# Pairing a minibinder with a strand of a TF-B3 domain

An exposed β-strand poses a double chemical problem: its backbone needs hydrogen-bond partners in register, while the side chains around it need a complementary surface. Here the strand belonged to a TF-B3 domain-containing protein from Malvaceae, at a site mixing aliphatic, aromatic and charged residues.

Target sequence: MTKAIVSKQLKTTDIEKRLTIPSKSLKYFPPLDGNHVVQFKARDESGHHWKFQIYTRKGKRYLKPVLTKGWREFVCTKELTIGDKVEFYMEEKEQGEAMYSVRVFRAVRIFGRIVAYVLDHKSS

Starting 64-residue minibinder: GVIIIARQEGDHIILTLTDKETGEKLAELSTPPSAEKLRFEGDYSDEEKELFRQIWKLIKKQLQ

The predicted pose of the binder on its target:
């Protein structure tokens, strides 16, 4: 089983604006090569393909990378809410373009506390 | 702390008791989604059984 290259429990800003991802995760995505943006495609559990854009400011290190284009459509289509989790995986990176997948986990709560996640196999 | 991850594999639900901080699998259970109560075959502590039972009803609701 491959490990997630991004695993994030969604906060308010992730739902309302853009997904902040760890800077250390950038190495798993296509290289920026001095640019501010890079695009990648991810397949969800239902087989639908999503195109995302990573944006970051240039500096000594790429700081606060975010998913911008594609993310709000994904949030709306999947009806993501605060506390849900998303995970991205890199599926193949040998000779061709890297392929990615994305998984959505629905939070289960008891008295406001998240006690479980259910992997969503059928979205939208 | 701990959390349960539920995923469907074929005609069964896999419930994985996971360390929230490390992601380490602590215990795992396979059950049909229709099960009214869980069956524990193999070595499970009483604490693990109780955790699985407490949230199974809620997990079933989320899966539907």
């Amino acid at each position: 089983m491959t490990k997630a290259i991004v695993s994030k429990q969604l906060k308010t800003t992730d739902i309302e604006k853009r997904l902040t991802i760890p800077s250390k995760s950038l190495k798993y995505f296509p290289p920026l090569d001095g640019n501010h943006v890079v695009q990648f495609k991810a397949r969800d559990e239902s087989g639908h393909h999503w195109k995302f854009q990573i944006y970051t400011r240039k500096g000594k290190r790429y700081l606060k990378p975010v998913l911008t284009k594609g993310w709000r459509e994904f949030v709306c289509t999947k009806e993501l809410t605060i506390g849900d989790k998303v995970e991205f995986y890199m599926e193949e990176k040998e000779q061709g373009e890297a392929m990615y997948s994305v998984r959505v986990f629905r939070a289960v709560r008891i008295f406001g506390r998240i006690v479980a996640y259910v992997l969503d196999h059928k979205s939208s | 702390g701990v959390i349960i991850i539920a995923r469907q594999e074929g005609d069964h639900i896999i419930l994985t008791l996971t360390d929230k901080e490390t992601g380490e699998k602590l215990a795992e259970l396979s059950t049909p989604p229709s099960a009214e109560k869980l069956r524990f075959e193999g070595d499970y502590s009483d604490e693990e059984k109780e955790l699985f039972r407490q949230i199974w009803k809620l997990i079933k609701k989320q899966l539907q």

No experiment stands behind these structures or outcomes; all are computed predictions.

In the starting model, binder Ile4 and Ala6 formed backbone hydrogen bonds along target Val115, Tyr117 and Leu119. Beside this first strand, the binder's helix laid Ile55, Leu58, Ile59, Gln62 and Leu63 over a target patch including Val108, Ile110, Val115 and Val118. Each step applied substitutions to the working design, the best so far, and was compared with it.

## 1. Ile3Tyr, Ser30Arg and Trp56Phe

Together, Ile3Tyr, Ser30Arg and Trp56Phe were computed to be strongly unfavorable. Binder Ile3 had rested against target Val115, Ala116 and Tyr117, whereas Ser30 in the binder's third strand and Trp56 in its helix had no steady target contact. The variant could not be placed reliably, and no single substitution could be blamed. The starting design stayed.

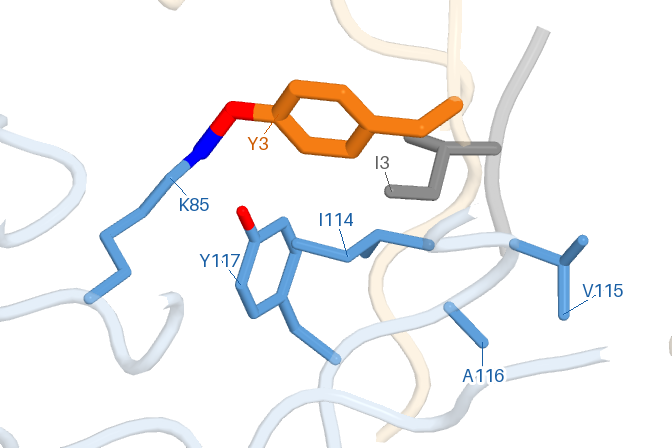
Ile3Tyr, with the old side chain gray, the new one orange, and target residues including Val115, Ala116 and Tyr117 blue. Only one of the repeated predictions is pictured each time, with dashes for its possible hydrogen bonds; the discussion ignores those that don't recur across predictions.

## 2. Ala6Ser

Ala6Ser gave a large predicted loss and was dropped. Binder Ala6 had paired its backbone with target Tyr117 and Leu119 while touching Val118. Serine left the binding mode uncertain, possibly because its hydroxyl would lose water in a nonpolar setting without finding a partner.

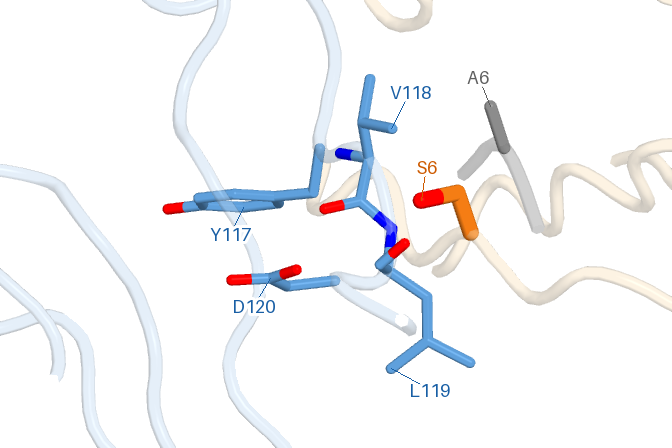
Ala6Ser laid onto the earlier pose, with target Tyr117, Val118, Leu119 and Asp120.

## 3. Ala6Val

The predicted effect of Ala6Val was strongly negative, so alanine remained. No dependable complex emerged, although valine kept the position beside target Val118 nonpolar. Taken with serine, this suggested that the paired strands left little room beyond a methyl group.

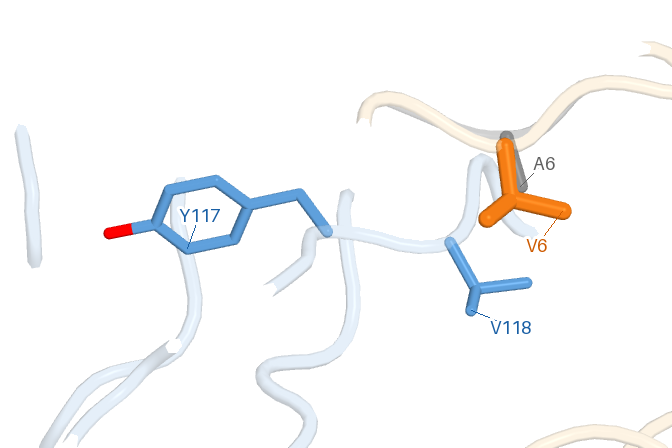
Ala6Val beside target Tyr117 and Val118.

## 4. Leu58Trp

Leu58Trp was expected to reduce affinity sharply and was discarded. Leucine had reached from the binder's helix to target Val108 and Ile110; with tryptophan, the binder's placement became unreliable. A broad, rigid indole may have been a poor match for these branched side chains.

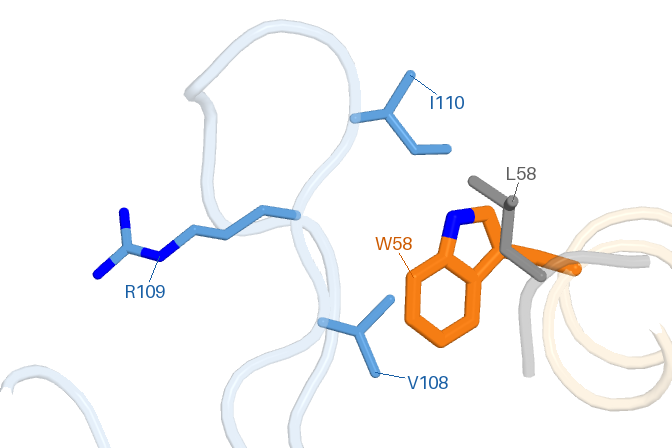
Leu58Trp with target Val108, Arg109 and Ile110.

## 5. Ile5Tyr

Ile5Tyr was computed to be favorable and entered the working design. Isoleucine, on the binder's first strand, had contacted target Phe105 and Tyr117. Tyrosine preserved those contacts and added a hydrogen bond to target Lys85. Its ring plausibly suited the aromatic surface while carrying a hydroxyl out to the polar rim.

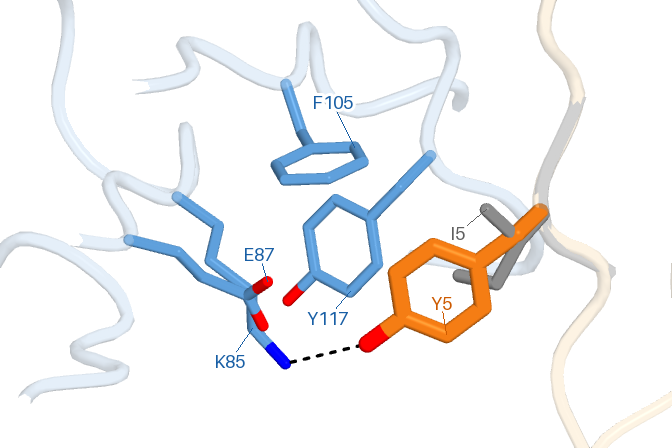
Ile5Tyr among target Lys85, Glu87, Phe105 and Tyr117.

## 6. Ile59Arg

Ile59Arg brought a large predicted loss and was not kept. In the working design, this helical isoleucine lay against target Ala116 and Val118. Arginine yielded no trustworthy arrangement, perhaps because a long, charged side chain was costly to bury there.

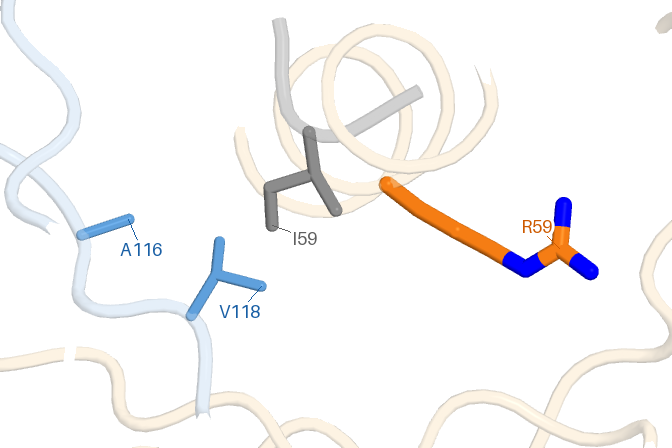
Ile59Arg overlaid on the earlier pose, with target Ala116 and Val118.

## 7. Arg7Tyr, Gln62Ile and Leu63Ile

The predicted effect of combining Arg7Tyr, Gln62Ile and Leu63Ile was strongly negative, and none was retained. On the binder's strand, Tyr7 kept arginine's contact with target Leu119 and added Phe105. On its helix, Ile62 still met target Val118 but lost Arg106, and Ile63 only grazed target Val118 and Lys122, where leucine had sat firmly against Val118. Poorer helix packing may have contributed, but this step did not separate the substitutions.

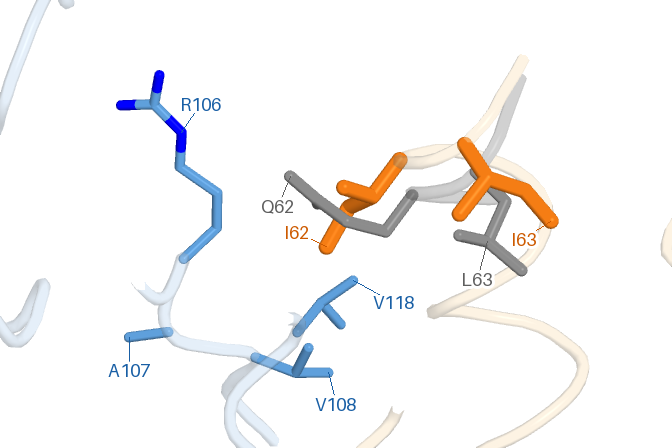
Gln62Ile and Leu63Ile near target Arg106, Val108 and Val118.

## 8. Gln8Phe

Gln8Phe was computed to be highly unfavorable and was set aside. Binder Gln8 had only brushed target His121 in the working design, yet phenylalanine left the complex poorly defined. So light a contact did not explain the size of the effect.

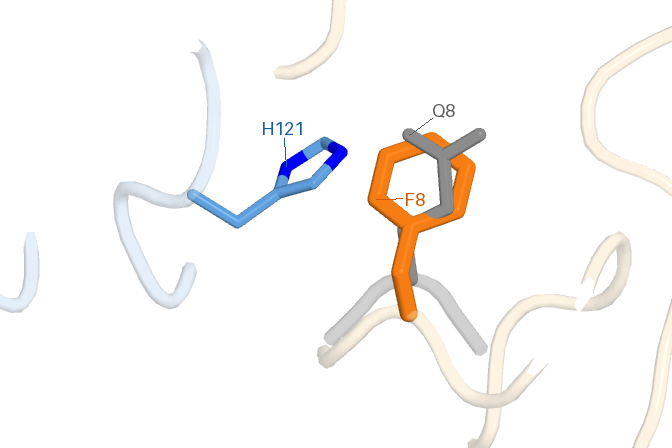
Gln8Phe beside target His121.

## 9. Ile3Lys

Ile3Lys was expected to reduce affinity greatly, so isoleucine stayed. Its packing against target Val115, Ala116 and Tyr117 gave way to an uncertain placement. Lysine introduced charge and removed the β-branching that favors strands; either change could have mattered.

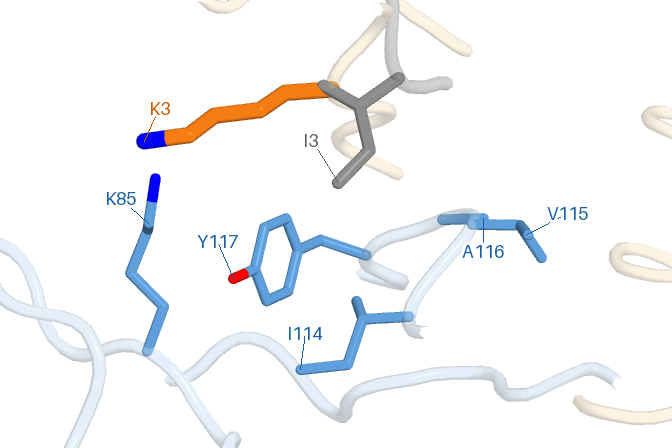
Ile3Lys superimposed on the earlier pose, near target Lys85, Val115, Ala116 and Tyr117.

## 10. Tyr5Arg, Arg7Gln and Ile55Val

A large predicted loss followed Tyr5Arg, Arg7Gln and Ile55Val, and the set was rejected. Binder Tyr5 had engaged target Lys85, Phe105 and Tyr117, while binder Arg7 and Ile55 had met target Leu119 and Val115, respectively. No reliable complex remained. Putting arginine near target Lys85 might have caused repulsion, although its share could not be isolated.

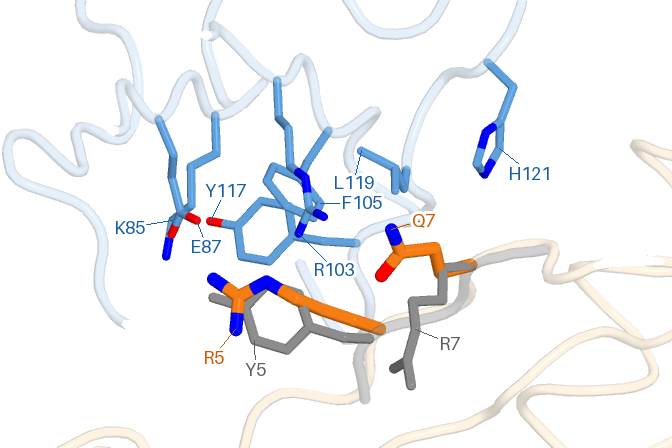
Tyr5Arg and Arg7Gln laid onto the earlier pose, with target Lys85, Phe105, Tyr117 and Leu119.

## 11. Ala6Phe

For Ala6Phe, the predicted effect was strongly negative, and the working design stood. Replacing the methyl beside target Val118 with a benzyl group left no credible binding geometry. Polar, branched and aromatic replacements had now all fared badly, pointing to size as the likely constraint.

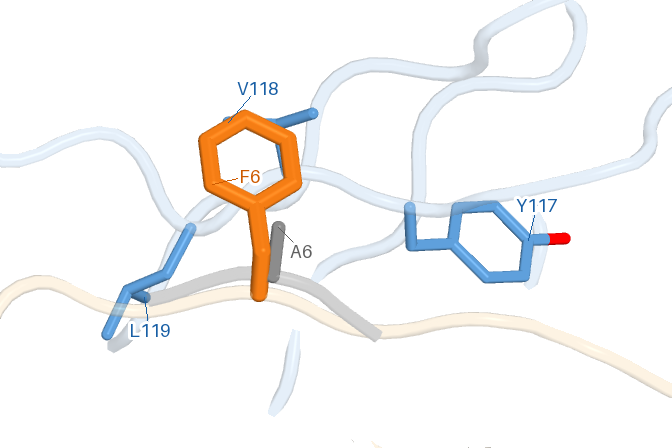
Ala6Phe overlaid on the earlier pose, with target Tyr117, Val118 and Leu119.

## 12. Ile3Val

Ile3Val was computed to be unfavorable, though less so than lysine, and was not adopted. Valine still contacted target Val115, Ala116 and Tyr117. It preserved β-branching and nonpolar character but, being one carbon smaller, probably covered that surface less fully.

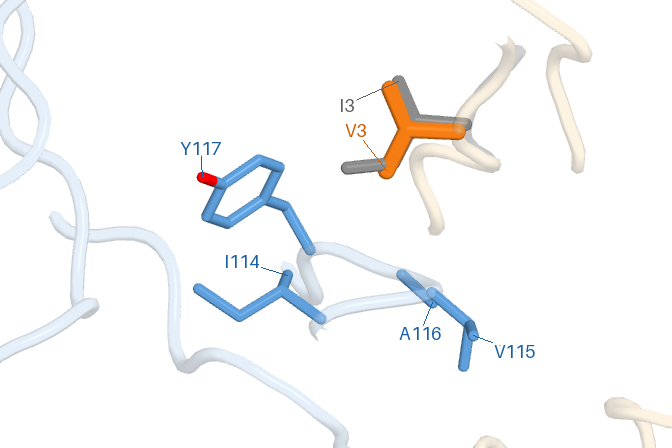
Ile3Val with target Ile114, Val115, Ala116 and Tyr117.

## 13. Ile3Arg

Ile3Arg produced a large predicted loss and was dropped. Where isoleucine had covered target Val115, Ala116 and Tyr117, arginine's contacts could not be assigned with confidence. The parallel with lysine suggested that this patch disfavored long, positively charged side chains.

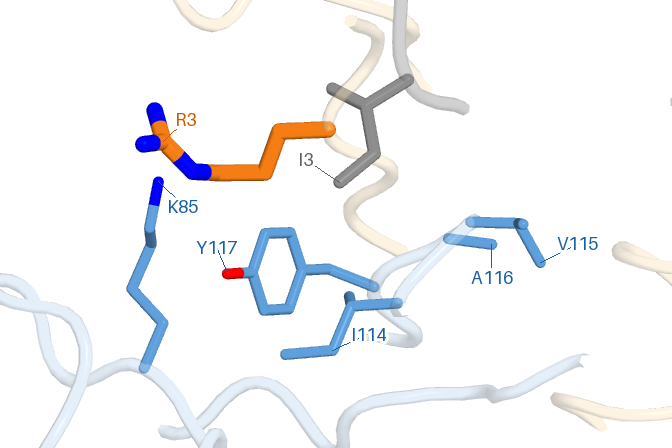
Ile3Arg placed on the earlier pose, near target Lys85, Val115, Ala116 and Tyr117.

## 14. Gln8Lys, Ile13Val and Gln54Arg

Together, Gln8Lys, Ile13Val and Gln54Arg were expected to enhance affinity, and all were carried forward. Binder Lys8 lay against target His121 and made a backbone hydrogen bond to it, replacing glutamine's glancing touch. Position 13, in the binder's second strand, had no steady target contact before or after. Helical Arg54 only skimmed target Ile110, against which glutamine had packed.

Elsewhere, binder Ile55 gained contact with target Ala116 and binder Ile59 with Val108, while binder Gln62 lost target Arg106 and Val118. Closer engagement of His121 may have helped, but the credit belonged to the set.

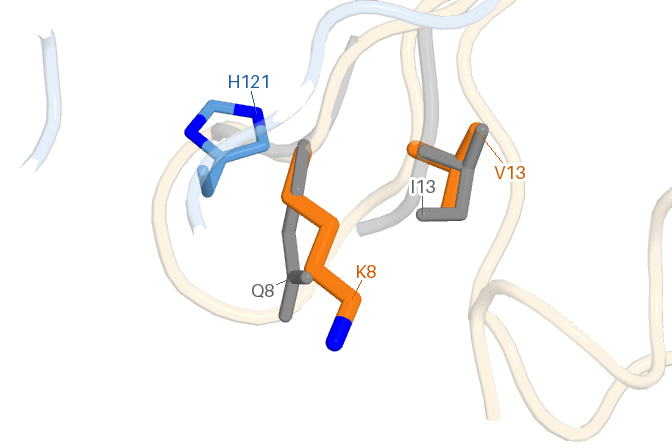
Gln8Lys and Ile13Val, shown with target His121.

## 15. Leu58Lys

Leu58Lys was computed to be strongly unfavorable, so leucine was retained. Its fit against target Val108 and Ile110 was replaced by an unreliable placement. Burying a charge was a likely cost; considered alongside tryptophan, the result implied a need for both nonpolar character and suitable shape.

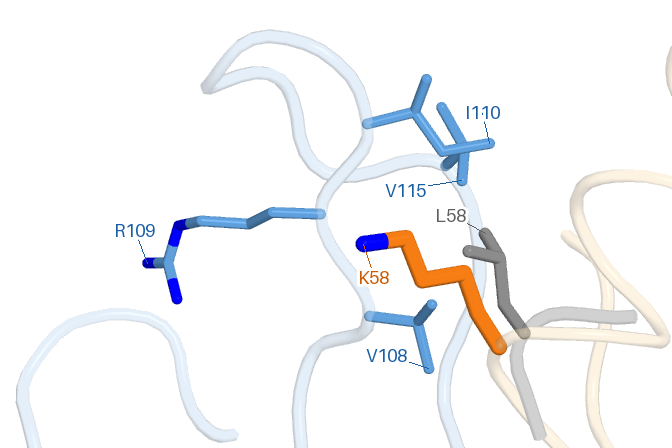
Leu58Lys near target Val108, Arg109, Ile110 and Val115.

## 16. Ile59Val

The predicted effect of Ile59Val was positive, and it joined the working design. Valine kept contact with target Val118 but gave up Val108, and binder Ile55 lost target Ala116. In exchange, binder Gln62 regained target Arg106 and Val118, and the binder's terminal Gln64 made a backbone hydrogen bond to target Lys122. A smaller side chain, still nonpolar unlike the earlier arginine, may have let the helix end settle closer.

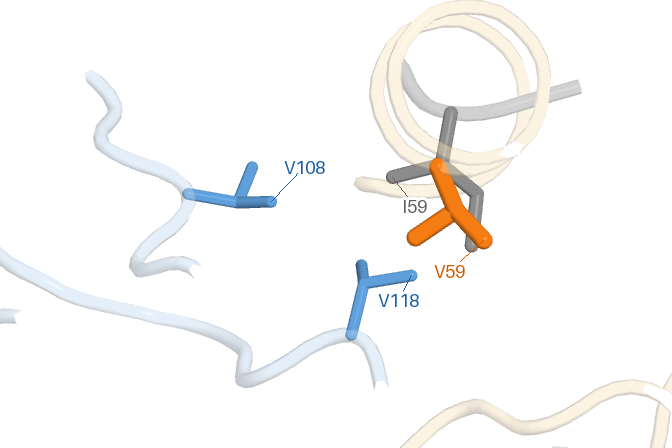
Ile59Val beside target Val108 and Val118.

## 17. Arg7Tyr

Arg7Tyr alone was expected to reduce affinity substantially and was rejected. Both side chains rested against target Leu119, so the contacts offered no explanation. The result did suggest that this substitution could have contributed to the predicted loss in step 7.

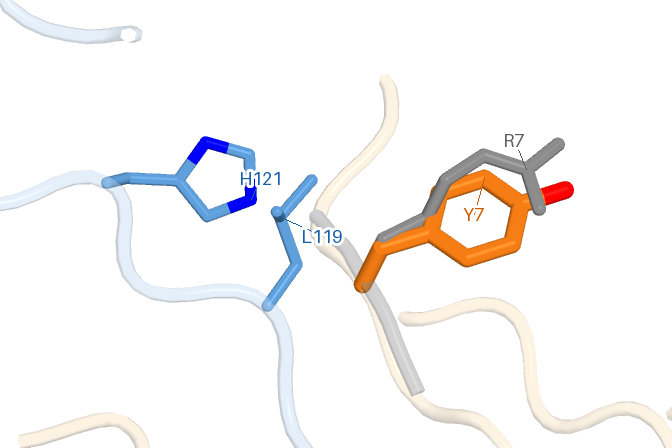
Arg7Tyr with target Leu119 and His121.

## 18. Ile55Leu

Ile55Leu led to a large predicted loss and was not kept. Isoleucine had joined the binder's helix to target Val115, whereas its isomer gave no dependable complex. With size and polarity essentially unchanged, the position of the branch probably mattered.

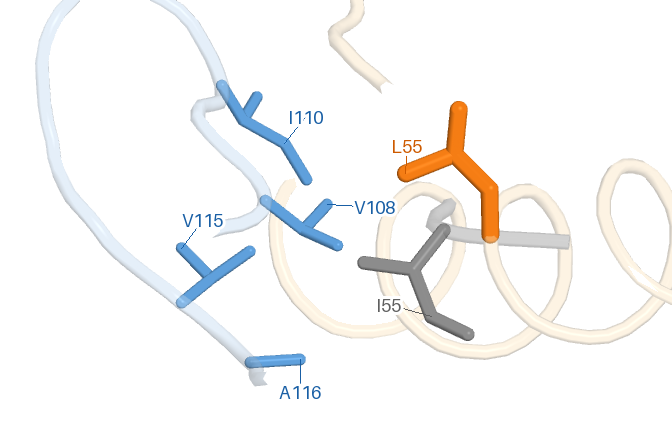
Ile55Leu among target Val108, Ile110, Val115 and Ala116.

## The resulting design

The best design came from step 16 and carried Ile5Tyr, Gln8Lys, Ile13Val, Gln54Arg and Ile59Val. It showed a large predicted gain over the start, with a confidently modelled interface.

Final sequence: GVIIYARKEGDHVILTLTDKETGEKLAELSTPPSAEKLRFEGDYSDEEKELFRRIWKLVKKQLQ

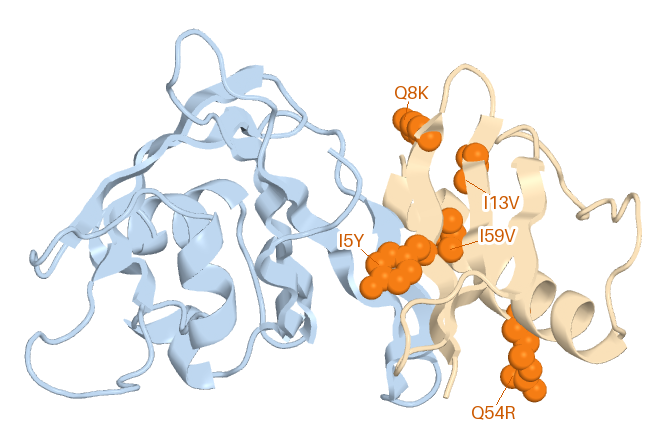
The whole final complex, with the target pale blue, the binder pale orange and side chains differing from the start as orange spheres.

## What this target wants from a binder

The predictions favored a paired strand backed by a closely fitted helix. Binder positions 4 and 6 supplied backbone hydrogen bonds to target Val115, Tyr117 and Leu119. Position 6 did best as a small alanine, position 3 as a nonpolar, β-branched isoleucine, and position 5 as a tyrosine that reached target Lys85 across Phe105 and Tyr117. Arginine was preferred to tyrosine at position 7. Lysine at 8, against target His121, and arginine at 54, against target Ile110 in the final model, were supported only as part of a combination.

On the helix, the models favored specific aliphatic shapes: binder Ile55 against target Val115, Leu58 against target Val108 and Ile110, and the compact Val59 against target Val118. Binder Gln62 and Leu63 completed the cover of Val118, though neither was varied alone.

The predictions argued against positive charge at binder positions 3, 58 and 59, anything larger than alanine at 6, and the aromatic replacements tried at 7, 8 and 58. Even conservative exchanges deserved individual checks, since trimming isoleucine to valine was a predicted gain at position 59 and a predicted loss at position 3.